Side-chain replacements in a nanobody against serine acetyltransferase

The target is serine acetyltransferase from Carnobacterium, an enzyme of cysteine biosynthesis, and the sequence used may be just one domain of it. The site is made largely of loops, with hydrophobic side chains lying beside polar ones and exposed backbone.

Target sequence: MGTAIGSGAQFKSPPILRHGLNGIVISHYAKIGRDCELFQNVTIAQDGPNKKAAEIGDNCSIGAGAVILAVTIGDNVKIGANAVVIKDVPSNCTVVGNPGKIV

Starting nanobody: EVQLQASGGGLVQAGGSLRLSCAASRSSLRILGMGWYRQAPGKQRELVASIFIGGRTVYPDSVKGRFAISRDNAENTVYLQMNSLKPEDTAVYYCNTLVDTGVMFWGQGTQVTVSS

In silico complex, binder last:
Amino acid sequence: MGTAIGSGAQFKSPPILRHGLNGIVISHYAKIGRDCELFQNVTIAQDGPNKKAAEIGDNCSIGAGAVILAVTIGDNVKIGANAVVIKDVPSNCTVVGNPGKIV
Amino acid sequence: EVQLQASGGGLVQAGGSLRLSCAASRSSLRILGMGWYRQAPGKQRELVASIFIGGRTVYPDSVKGRFAISRDNAENTVYLQMNSLKPEDTAVYYCNTLVDTGVMFWGQGTQVTVSS
Repeated sequence: MGTAIGSGAQFKSPPILRHGLNGIVISHYAKIGRDCELFQNVTIAQDGPNKKAAEIGDNCSIGAGAVILAVTIGDNVKIGANAVVIKDVPSNCTVVGNPGKIV
Repeated sequence: EVQLQASGGGLVQAGGSLRLSCAASRSSLRILGMGWYRQAPGKQRELVASIFIGGRTVYPDSVKGRFAISRDNAENTVYLQMNSLKPEDTAVYYCNTLVDTGVMFWGQGTQVTVSS
């Protein structure tokens, strides 16, 4: 299974990897806060080599198969399995579905 | 780096249809997804459709049911079938790829104009 973590990716603390690094793709310069959970096959995207990378706050949970485009996600956010997040998400929200919607 | 060539834009009357196509150059990078975005004057670029490996598609509510994205994996080509076009769909349409490094690459835009 393919795994890629960009060399410039920054983590405030080591993420909790529920199924190891299986299928995880994290773009160059992504910023991920402390105490985040990442499930398998999560993709965290970047808009071009020198453009916005995803920024994810603290204490977030990112469900298996979720795709996070180059958006800003606050603290304490839960992203449902297979959600495709196409817009910024405020802190303390749960996002599910395709496209991702706050519930 | 992936190079993208988009075609199929043009002028169409409301209610009409257009089919956009976009071919990605050969690359050592594995393509995880392909998609279409659009930008109208004075507005931010917005997602119109994406298709990922495994066939999962994404549409915003504004086009769901009217637009259909498909991909020819053998040629790394993505298509956008746009039906029931409205003047509000007038924009420059851009195709993109998401590759296995997590980076999105963009093509040049193609103009779609829907007259009332």

Residues are numbered sequentially along each chain, not by an antibody scheme. Every structure and outcome here is computed rather than measured.

At the outset, the binder's CDR3 loop pairs with the backbone of target Gln46 and Gly48, while its CDR2 lies against target Val67, Val84, Asn98 and Pro99. Each trial makes two replacements in the parent sequence, the best binder so far, and they are carried forward only if the variant surpasses it.

The first trial is Val58Ile/Asp100Tyr. In CDR2, Val58 rests against target Val84, Asn98 and Pro99, and in CDR3, Asp100 grazes target Ala4 and Val25. The predicted effect on binding is strongly unfavorable, so the parent stays. The variant has no reliable placement on the target. Both side chains grow, and either may crowd the interface.

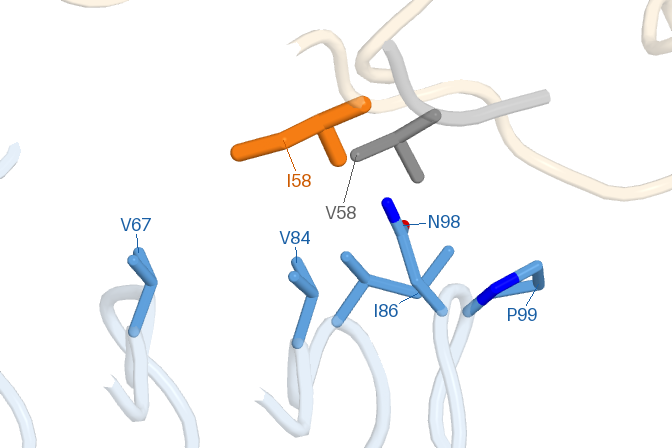
Val58Ile near target Val84, Asn98 and Pro99, with the old side chain gray, the new one orange and target residues blue. Only one of the repeated predictions is pictured each time, with dashes for its possible hydrogen bonds; some don't hold up in repeat predictions, and the text doesn't count them.

Trial 2 is Tyr59Leu/Gly102Ile. Tyr59 of CDR2 brushes target Pro99, and Gly102 of CDR3 makes a backbone hydrogen bond with that of target Gln46. This sequence is predicted to bind far more loosely, and its orientation is uncertain. Glycine fits spaces and backbone angles that other residues cannot, which may matter here.

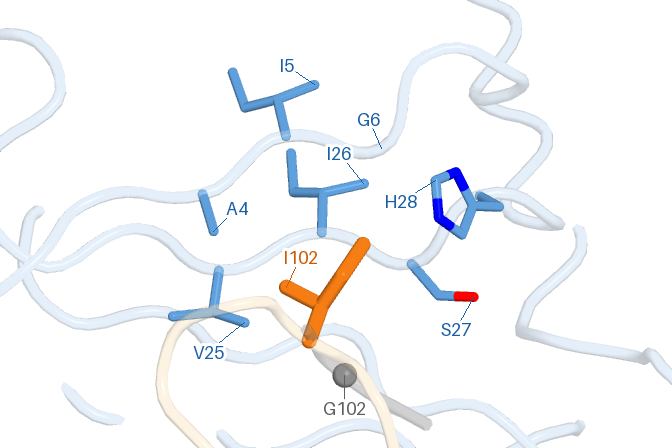
Gly102Ile near target Val25, Ile26 and Ser27.

Trial 3 is Arg56Leu/Met104Thr. Arg56 of CDR2 hydrogen-bonds to the backbone of target Gly65 and Asn82. Met104 of CDR3 pairs its backbone with target Gln46 and Gly48 and leans on target Asp47. The modelled complex forms much less readily, with no clear arrangement. Leucine cannot supply arginine's side-chain hydrogen bonds, a plausible cost.

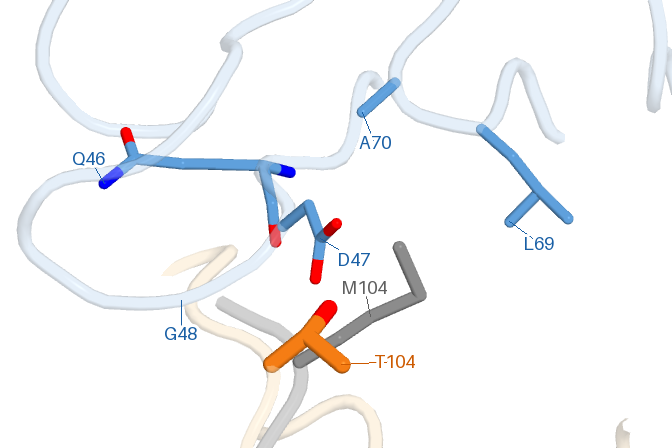
Met104Thr laid onto the parent's pose, near target Gln46, Asp47 and Leu69.

Trial 4 is Leu32Ile/Gly102Gln. Leu32 of CDR1 lightly touches target Val25 and Thr43, and Gly102 bonds to target Gln46. The swap is expected to leave a much weaker binder, whose contacts cannot be assigned. Glutamine is polar and flexible, but it too adds bulk where glycine has none.

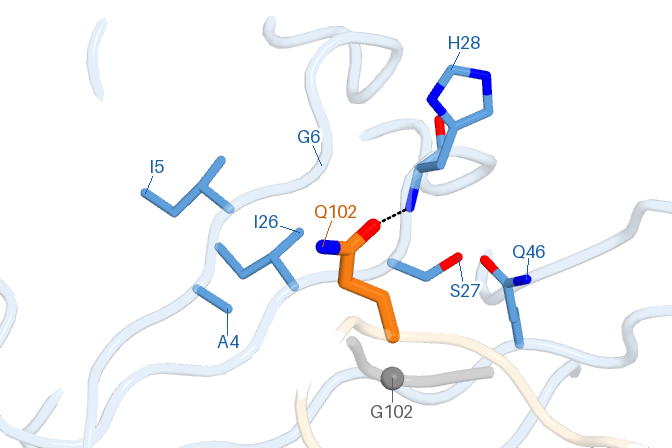
Gly102Gln near target Ile26, Ser27 and Gln46.

Trial 5 is Leu98Gln/Asp100Gly, both in CDR3. Leu98 skims target Thr43 and Ala45, and Asp100 skims target Ala4 and Val25. Predicted binding is severely impaired, and no dependable complex emerges. Such faint contacts do not explain the loss, though glycine might loosen the loop.

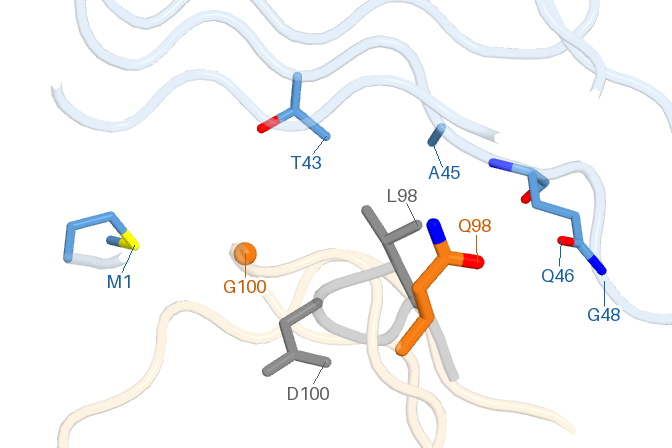
Leu98Gln/Asp100Gly near target Met1, Thr43 and Ala45.

Trial 6 is Val103Ile/Met104Leu. Val103 of CDR3 sits against target Gly48 and Pro49, while Met104 lies along target Gln46 to Gly48. The computed effect on binding is highly unfavorable, and the binder's position is unresolved. Both replacements stay hydrophobic, so shape may count for more than oiliness here.

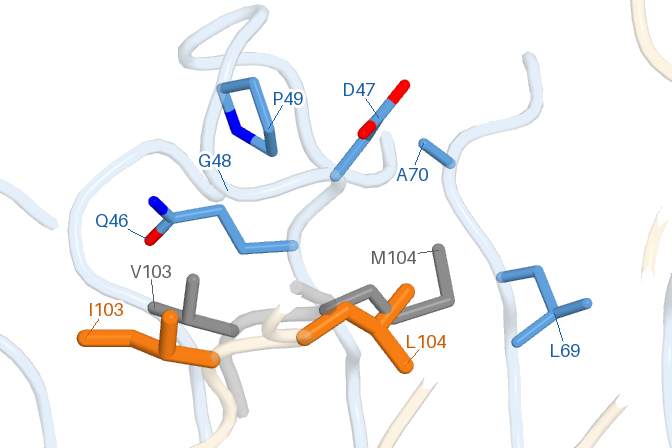
Val103Ile/Met104Leu near target Asp47, Pro49 and Leu69.

Trial 7 is Gly102His/Phe105Leu. Gly102 pairs with target Gln46, and the ring of Phe105, also in CDR3, lies on target Pro49. The sequence is predicted to bind much more loosely, without a settled orientation. Histidine may not fit, and leucine lacks the flat aromatic face that suits proline.

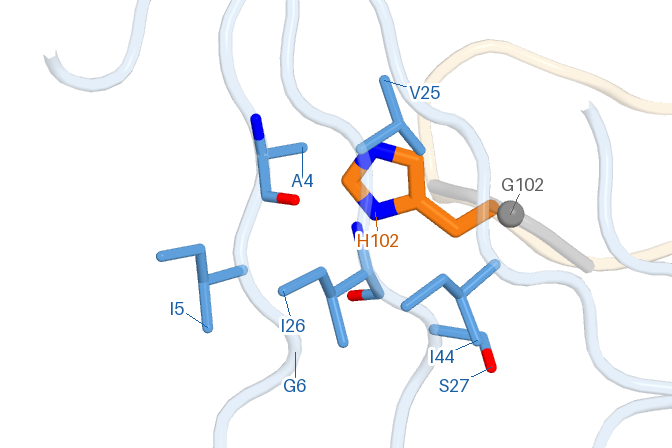
Gly102His laid onto the parent's pose, near target Val25, Ser27 and Ile44.

Trial 8 is Asp100Thr/Thr101Arg. These CDR3 neighbors make only glancing contact, Asp100 with target Ala4 and Val25, and Thr101 with target Val25, Ile26 and Ser27. The complex is expected to form far less readily, and its geometry is unclear. Losing a negative charge while gaining a long, positive side chain could disturb the loop.

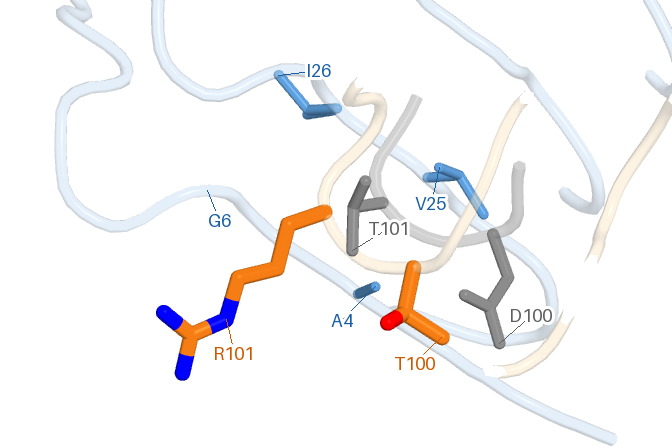
Asp100Thr/Thr101Arg near target Ala4, Val25 and Ile26.

Trial 9 is Thr57Glu/Gly102Pro. Both old residues hydrogen-bond through their backbone, Thr57 of CDR2 to target Asn98 and Gly102 to target Gln46. The result is a far weaker predicted binder with no trustworthy placement. Proline restricts the backbone and has no amide hydrogen, so it probably disrupts the pairing.

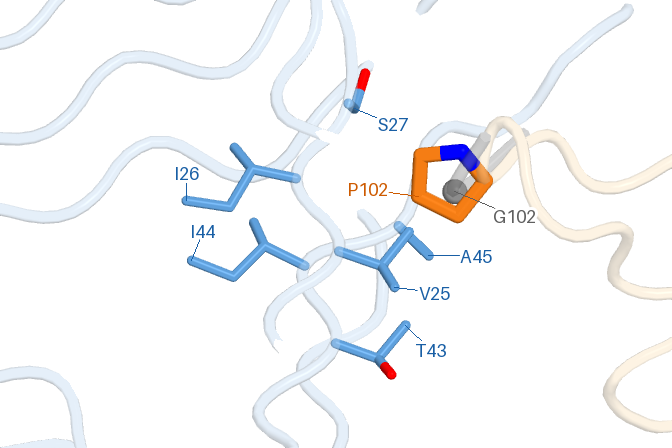
Gly102Pro near target Thr43, Ile44 and Ala45.

Trial 10 is Thr57Val/Phe105Tyr. Thr57 bonds to target Asn98, and Phe105 covers target Pro49. Predicted binding is essentially unchanged, so the starting sequence remains the parent. Val57 keeps the hydrogen bond, as befits a backbone interaction and a side chain of similar shape. Tyr105 makes no consistent contact with the target, suggesting that the proline contact is dispensable, unless the two effects cancel.

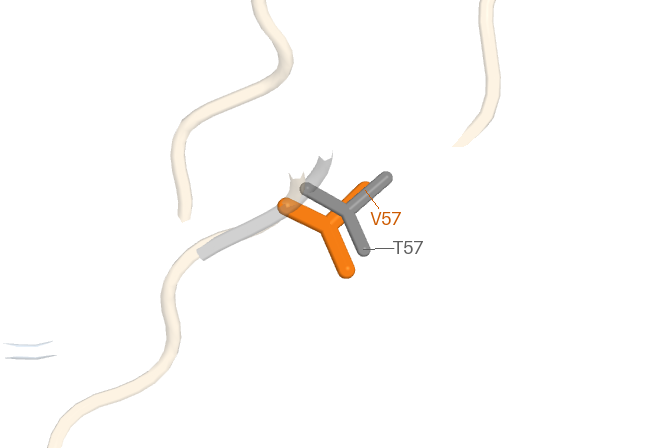
Thr57Val, with no target residue close enough to be drawn.

Trial 11 is Leu32Trp/Tyr59Phe. Leu32 just reaches target Val25 and Thr43, and Tyr59 just reaches target Pro99. The predicted effect on binding is sharply unfavorable, with no credible model of the complex. Tryptophan may be too large, but the lost tyrosine hydroxyl could also matter.

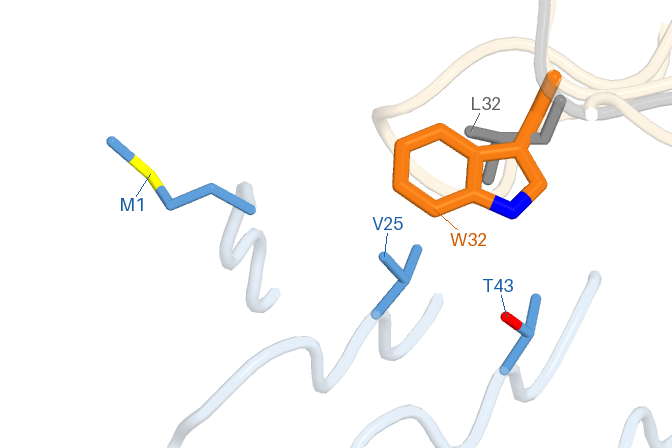
Leu32Trp near target Met1, Val25 and Thr43.

Trial 12 is Phe52Leu/Gly102Tyr. Phe52 of CDR2 presses on target Val67 and Val84, and Gly102 pairs with target Gln46. The sequence is computed to bind far more loosely and cannot be placed reliably. Leucine may cover the valines less fully, while tyrosine puts a large ring beside the paired backbone.

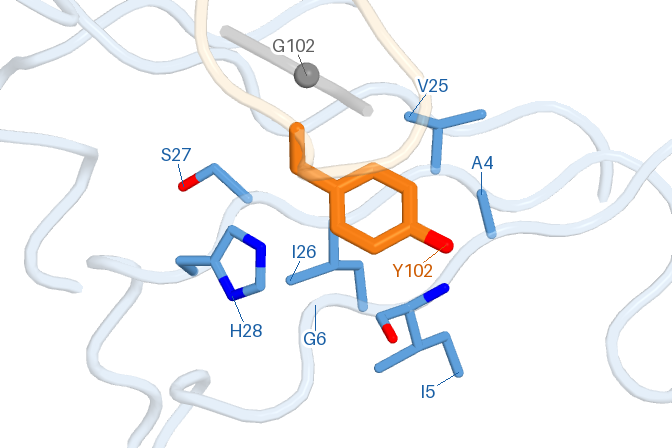
Gly102Tyr near target Val25, Ser27 and His28.

Trial 13 is Gly102Arg/Phe105Ser, altering the residues that meet target Gln46 and Pro49, respectively. The modelled complex forms less readily, though the setback is smaller than the earlier ones. The pose is again doubtful. Every replacement of Gly102 so far accompanies a loss, which suggests a need for glycine, although none is tested alone.

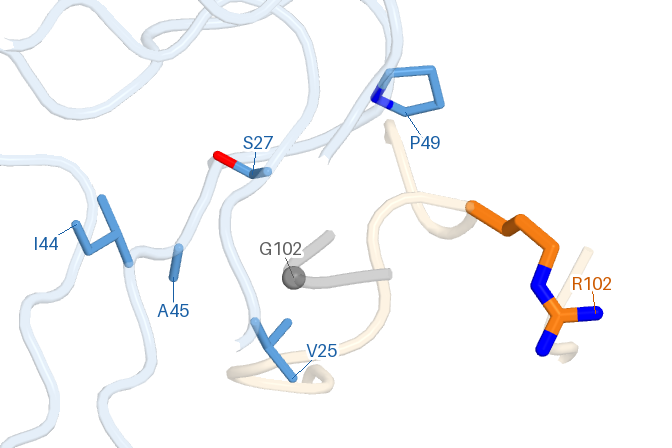
Gly102Arg laid onto the parent's pose, near target Val25, Ser27 and Ala45.

Trial 14 is Thr101Glu/Met104Asn. Thr101 brushes target Val25 to Ser27, and Met104 runs beside target Gln46 to Gly48. The swap is predicted to leave a much weaker binder, with undetermined contacts. Asparagine gives up methionine's nonpolar surface and glutamate adds a charge, either of which might be costly.

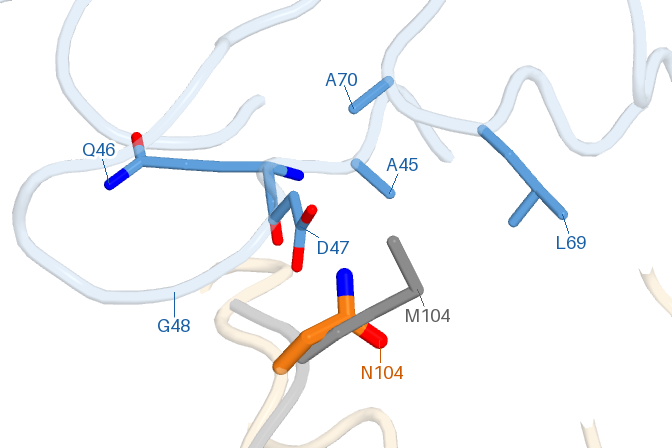
Met104Asn laid onto the parent's pose, near target Ala45, Asp47 and Leu69.

Trial 15 is Arg56Asn/Tyr59Phe. Arg56 bonds to the backbone of target Gly65 and Asn82, and Tyr59 grazes target Pro99. Expected binding is greatly impaired, and no convincing arrangement is found. Asparagine can donate hydrogen bonds but may lack arginine's reach. Tyr59Phe, shared with trial 11, is also suspect.

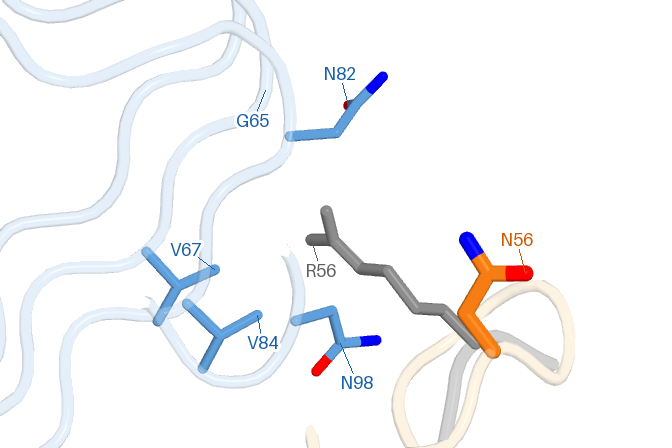
Arg56Asn laid onto the parent's pose, near target Gly65 and Asn82.

Trial 16 is Thr101Asn/Met104Leu. Thr101 sits at the edge of target Val25 to Ser27, and Met104 pairs with target Gln46 and Gly48. The computed effect on binding is heavily unfavorable, and the orientation is ambiguous. As in trial 6, leucine may fit this pose poorly, though the asparagine could equally be responsible.

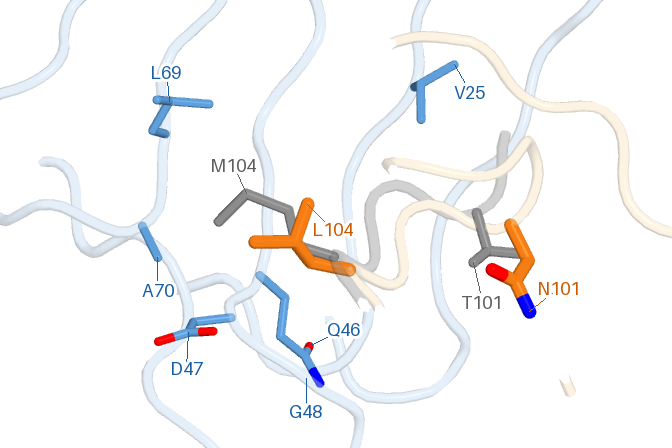
Thr101Asn/Met104Leu laid onto the parent's pose, near target Val25, Asp47 and Leu69.

Trial 17 is Arg56Tyr/Thr101Ile. Arg56 reaches the backbone of target Gly65 and Asn82, and Thr101 skims target Val25 to Ser27. This sequence is predicted to bind much more loosely, with no secure position on the target. Tyrosine lacks arginine's charge and flexibility, and isoleucine lacks threonine's hydroxyl, so either may contribute.

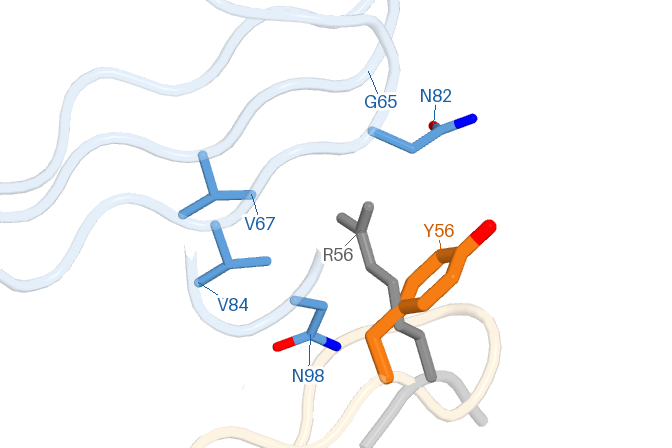
Arg56Tyr near target Gly65, Val67 and Asn82.

Trial 18 is Leu32Val/Val103Ser. Leu32 lightly touches target Val25 and Thr43, and Val103 rests on target Gly48 and Pro49. The complex is predicted to form more readily, and this variant becomes the parent sequence. Ser103 lies against target Gln46 and hydrogen-bonds to it, while Val32 merely brushes target Val25.

The binder also shifts. Its framework Gln44 now meets target Ile86, Lys87 and Pro99. Binder Leu47 leaves target Ile86, Phe52 leaves target Val67, and Arg56 loses its bond to target Gly65. A small polar serine plausibly suits the glutamine, and the shorter residue at 32 may permit the movement, but neither can be credited alone.

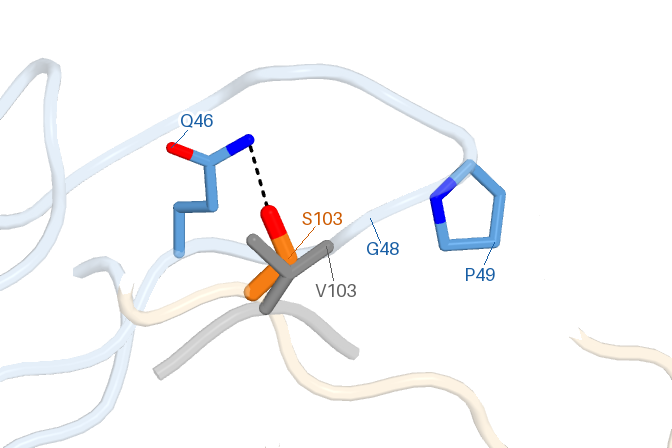
Val103Ser near target Gln46, Gly48 and Pro49.

Trial 19 is Val99Thr/Met104Ile. Val99 of CDR3 grazes target Val25. In the new parent, Met104 rests on target Ala45 and Leu69 and still pairs with target Gln46 and Gly48. The swap is expected to leave a stronger binder, and both replacements are kept. Thr99 retains the faint contact. Ile104 keeps the backbone bonds and the contact with target Ala45 but gives up target Leu69. Isoleucine favors an extended backbone and may steady the pairing. Threonine shares that tendency yet accompanies a loss at 104 in trial 3, so hydrophobicity, the altered pose or the partner replacement may also matter.

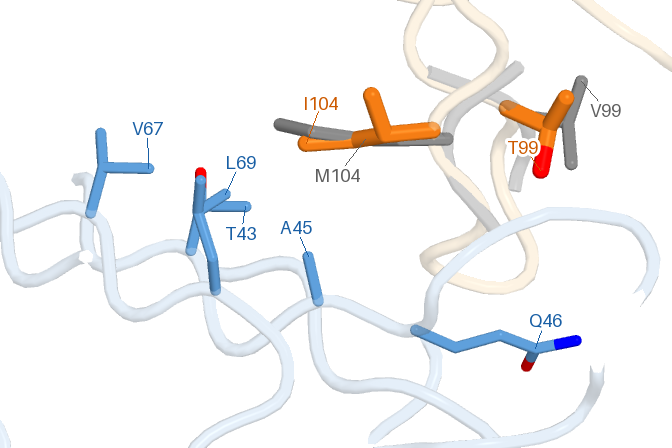
Val99Thr/Met104Ile near target Ala45, Gln46 and Leu69.

The best design is therefore Leu32Val/Val99Thr/Val103Ser/Met104Ile. Its predicted binding is far better than that of the starting nanobody, though its modelled interface is only moderately certain.

Final nanobody: EVQLQASGGGLVQAGGSLRLSCAASRSSLRIVGMGWYRQAPGKQRELVASIFIGGRTVYPDSVKGRFAISRDNAENTVYLQMNSLKPEDTAVYYCNTLTDTGSIFWGQGTQVTVSS

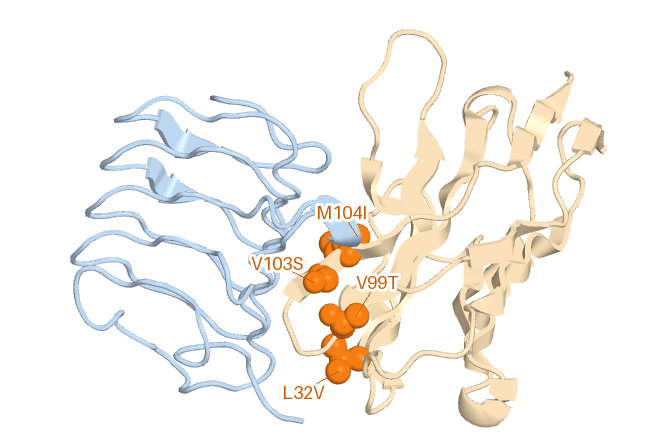
The whole final complex, with the target pale blue, the binder pale orange and side chains that differ from the start as orange spheres.

For this target, the predictions favor a CDR3 that pairs with exposed backbone, with binder Thr101 bonding to target His28, Gly102 to target Gln46, and Ile104 to target Gln46 and Gly48. The preferred side chains are threonine at 101, glycine at 102, a small hydrogen-bonding residue at 103 for target Gln46, and isoleucine at 104 against target Ala45. On either side, binder Leu98 offers nonpolar surface to target Val25 and Thr43, and Phe105 covers target Gly48 and Pro49, although tyrosine is tolerated there in the starting design. Compact residues at binder positions 32 and 99 go with this arrangement.

The framework supplies a second patch, with binder Gln44 on target Ile86, Lys87 and Pro99, Glu46 on target Asn98, and Leu47 resting on target Val84 and bonding through its backbone to target Asn98. In CDR2, Arg56 ends up against target Asn41.

The predictions discourage bulk or proline at binder position 102, tryptophan at 32, and leucine, threonine or asparagine at 104. They also argue for leaving Arg56, Tyr59, Asp100 and Thr101 alone. These cautions all come from paired replacements in the starting design, so they may not hold individually or in the shifted pose.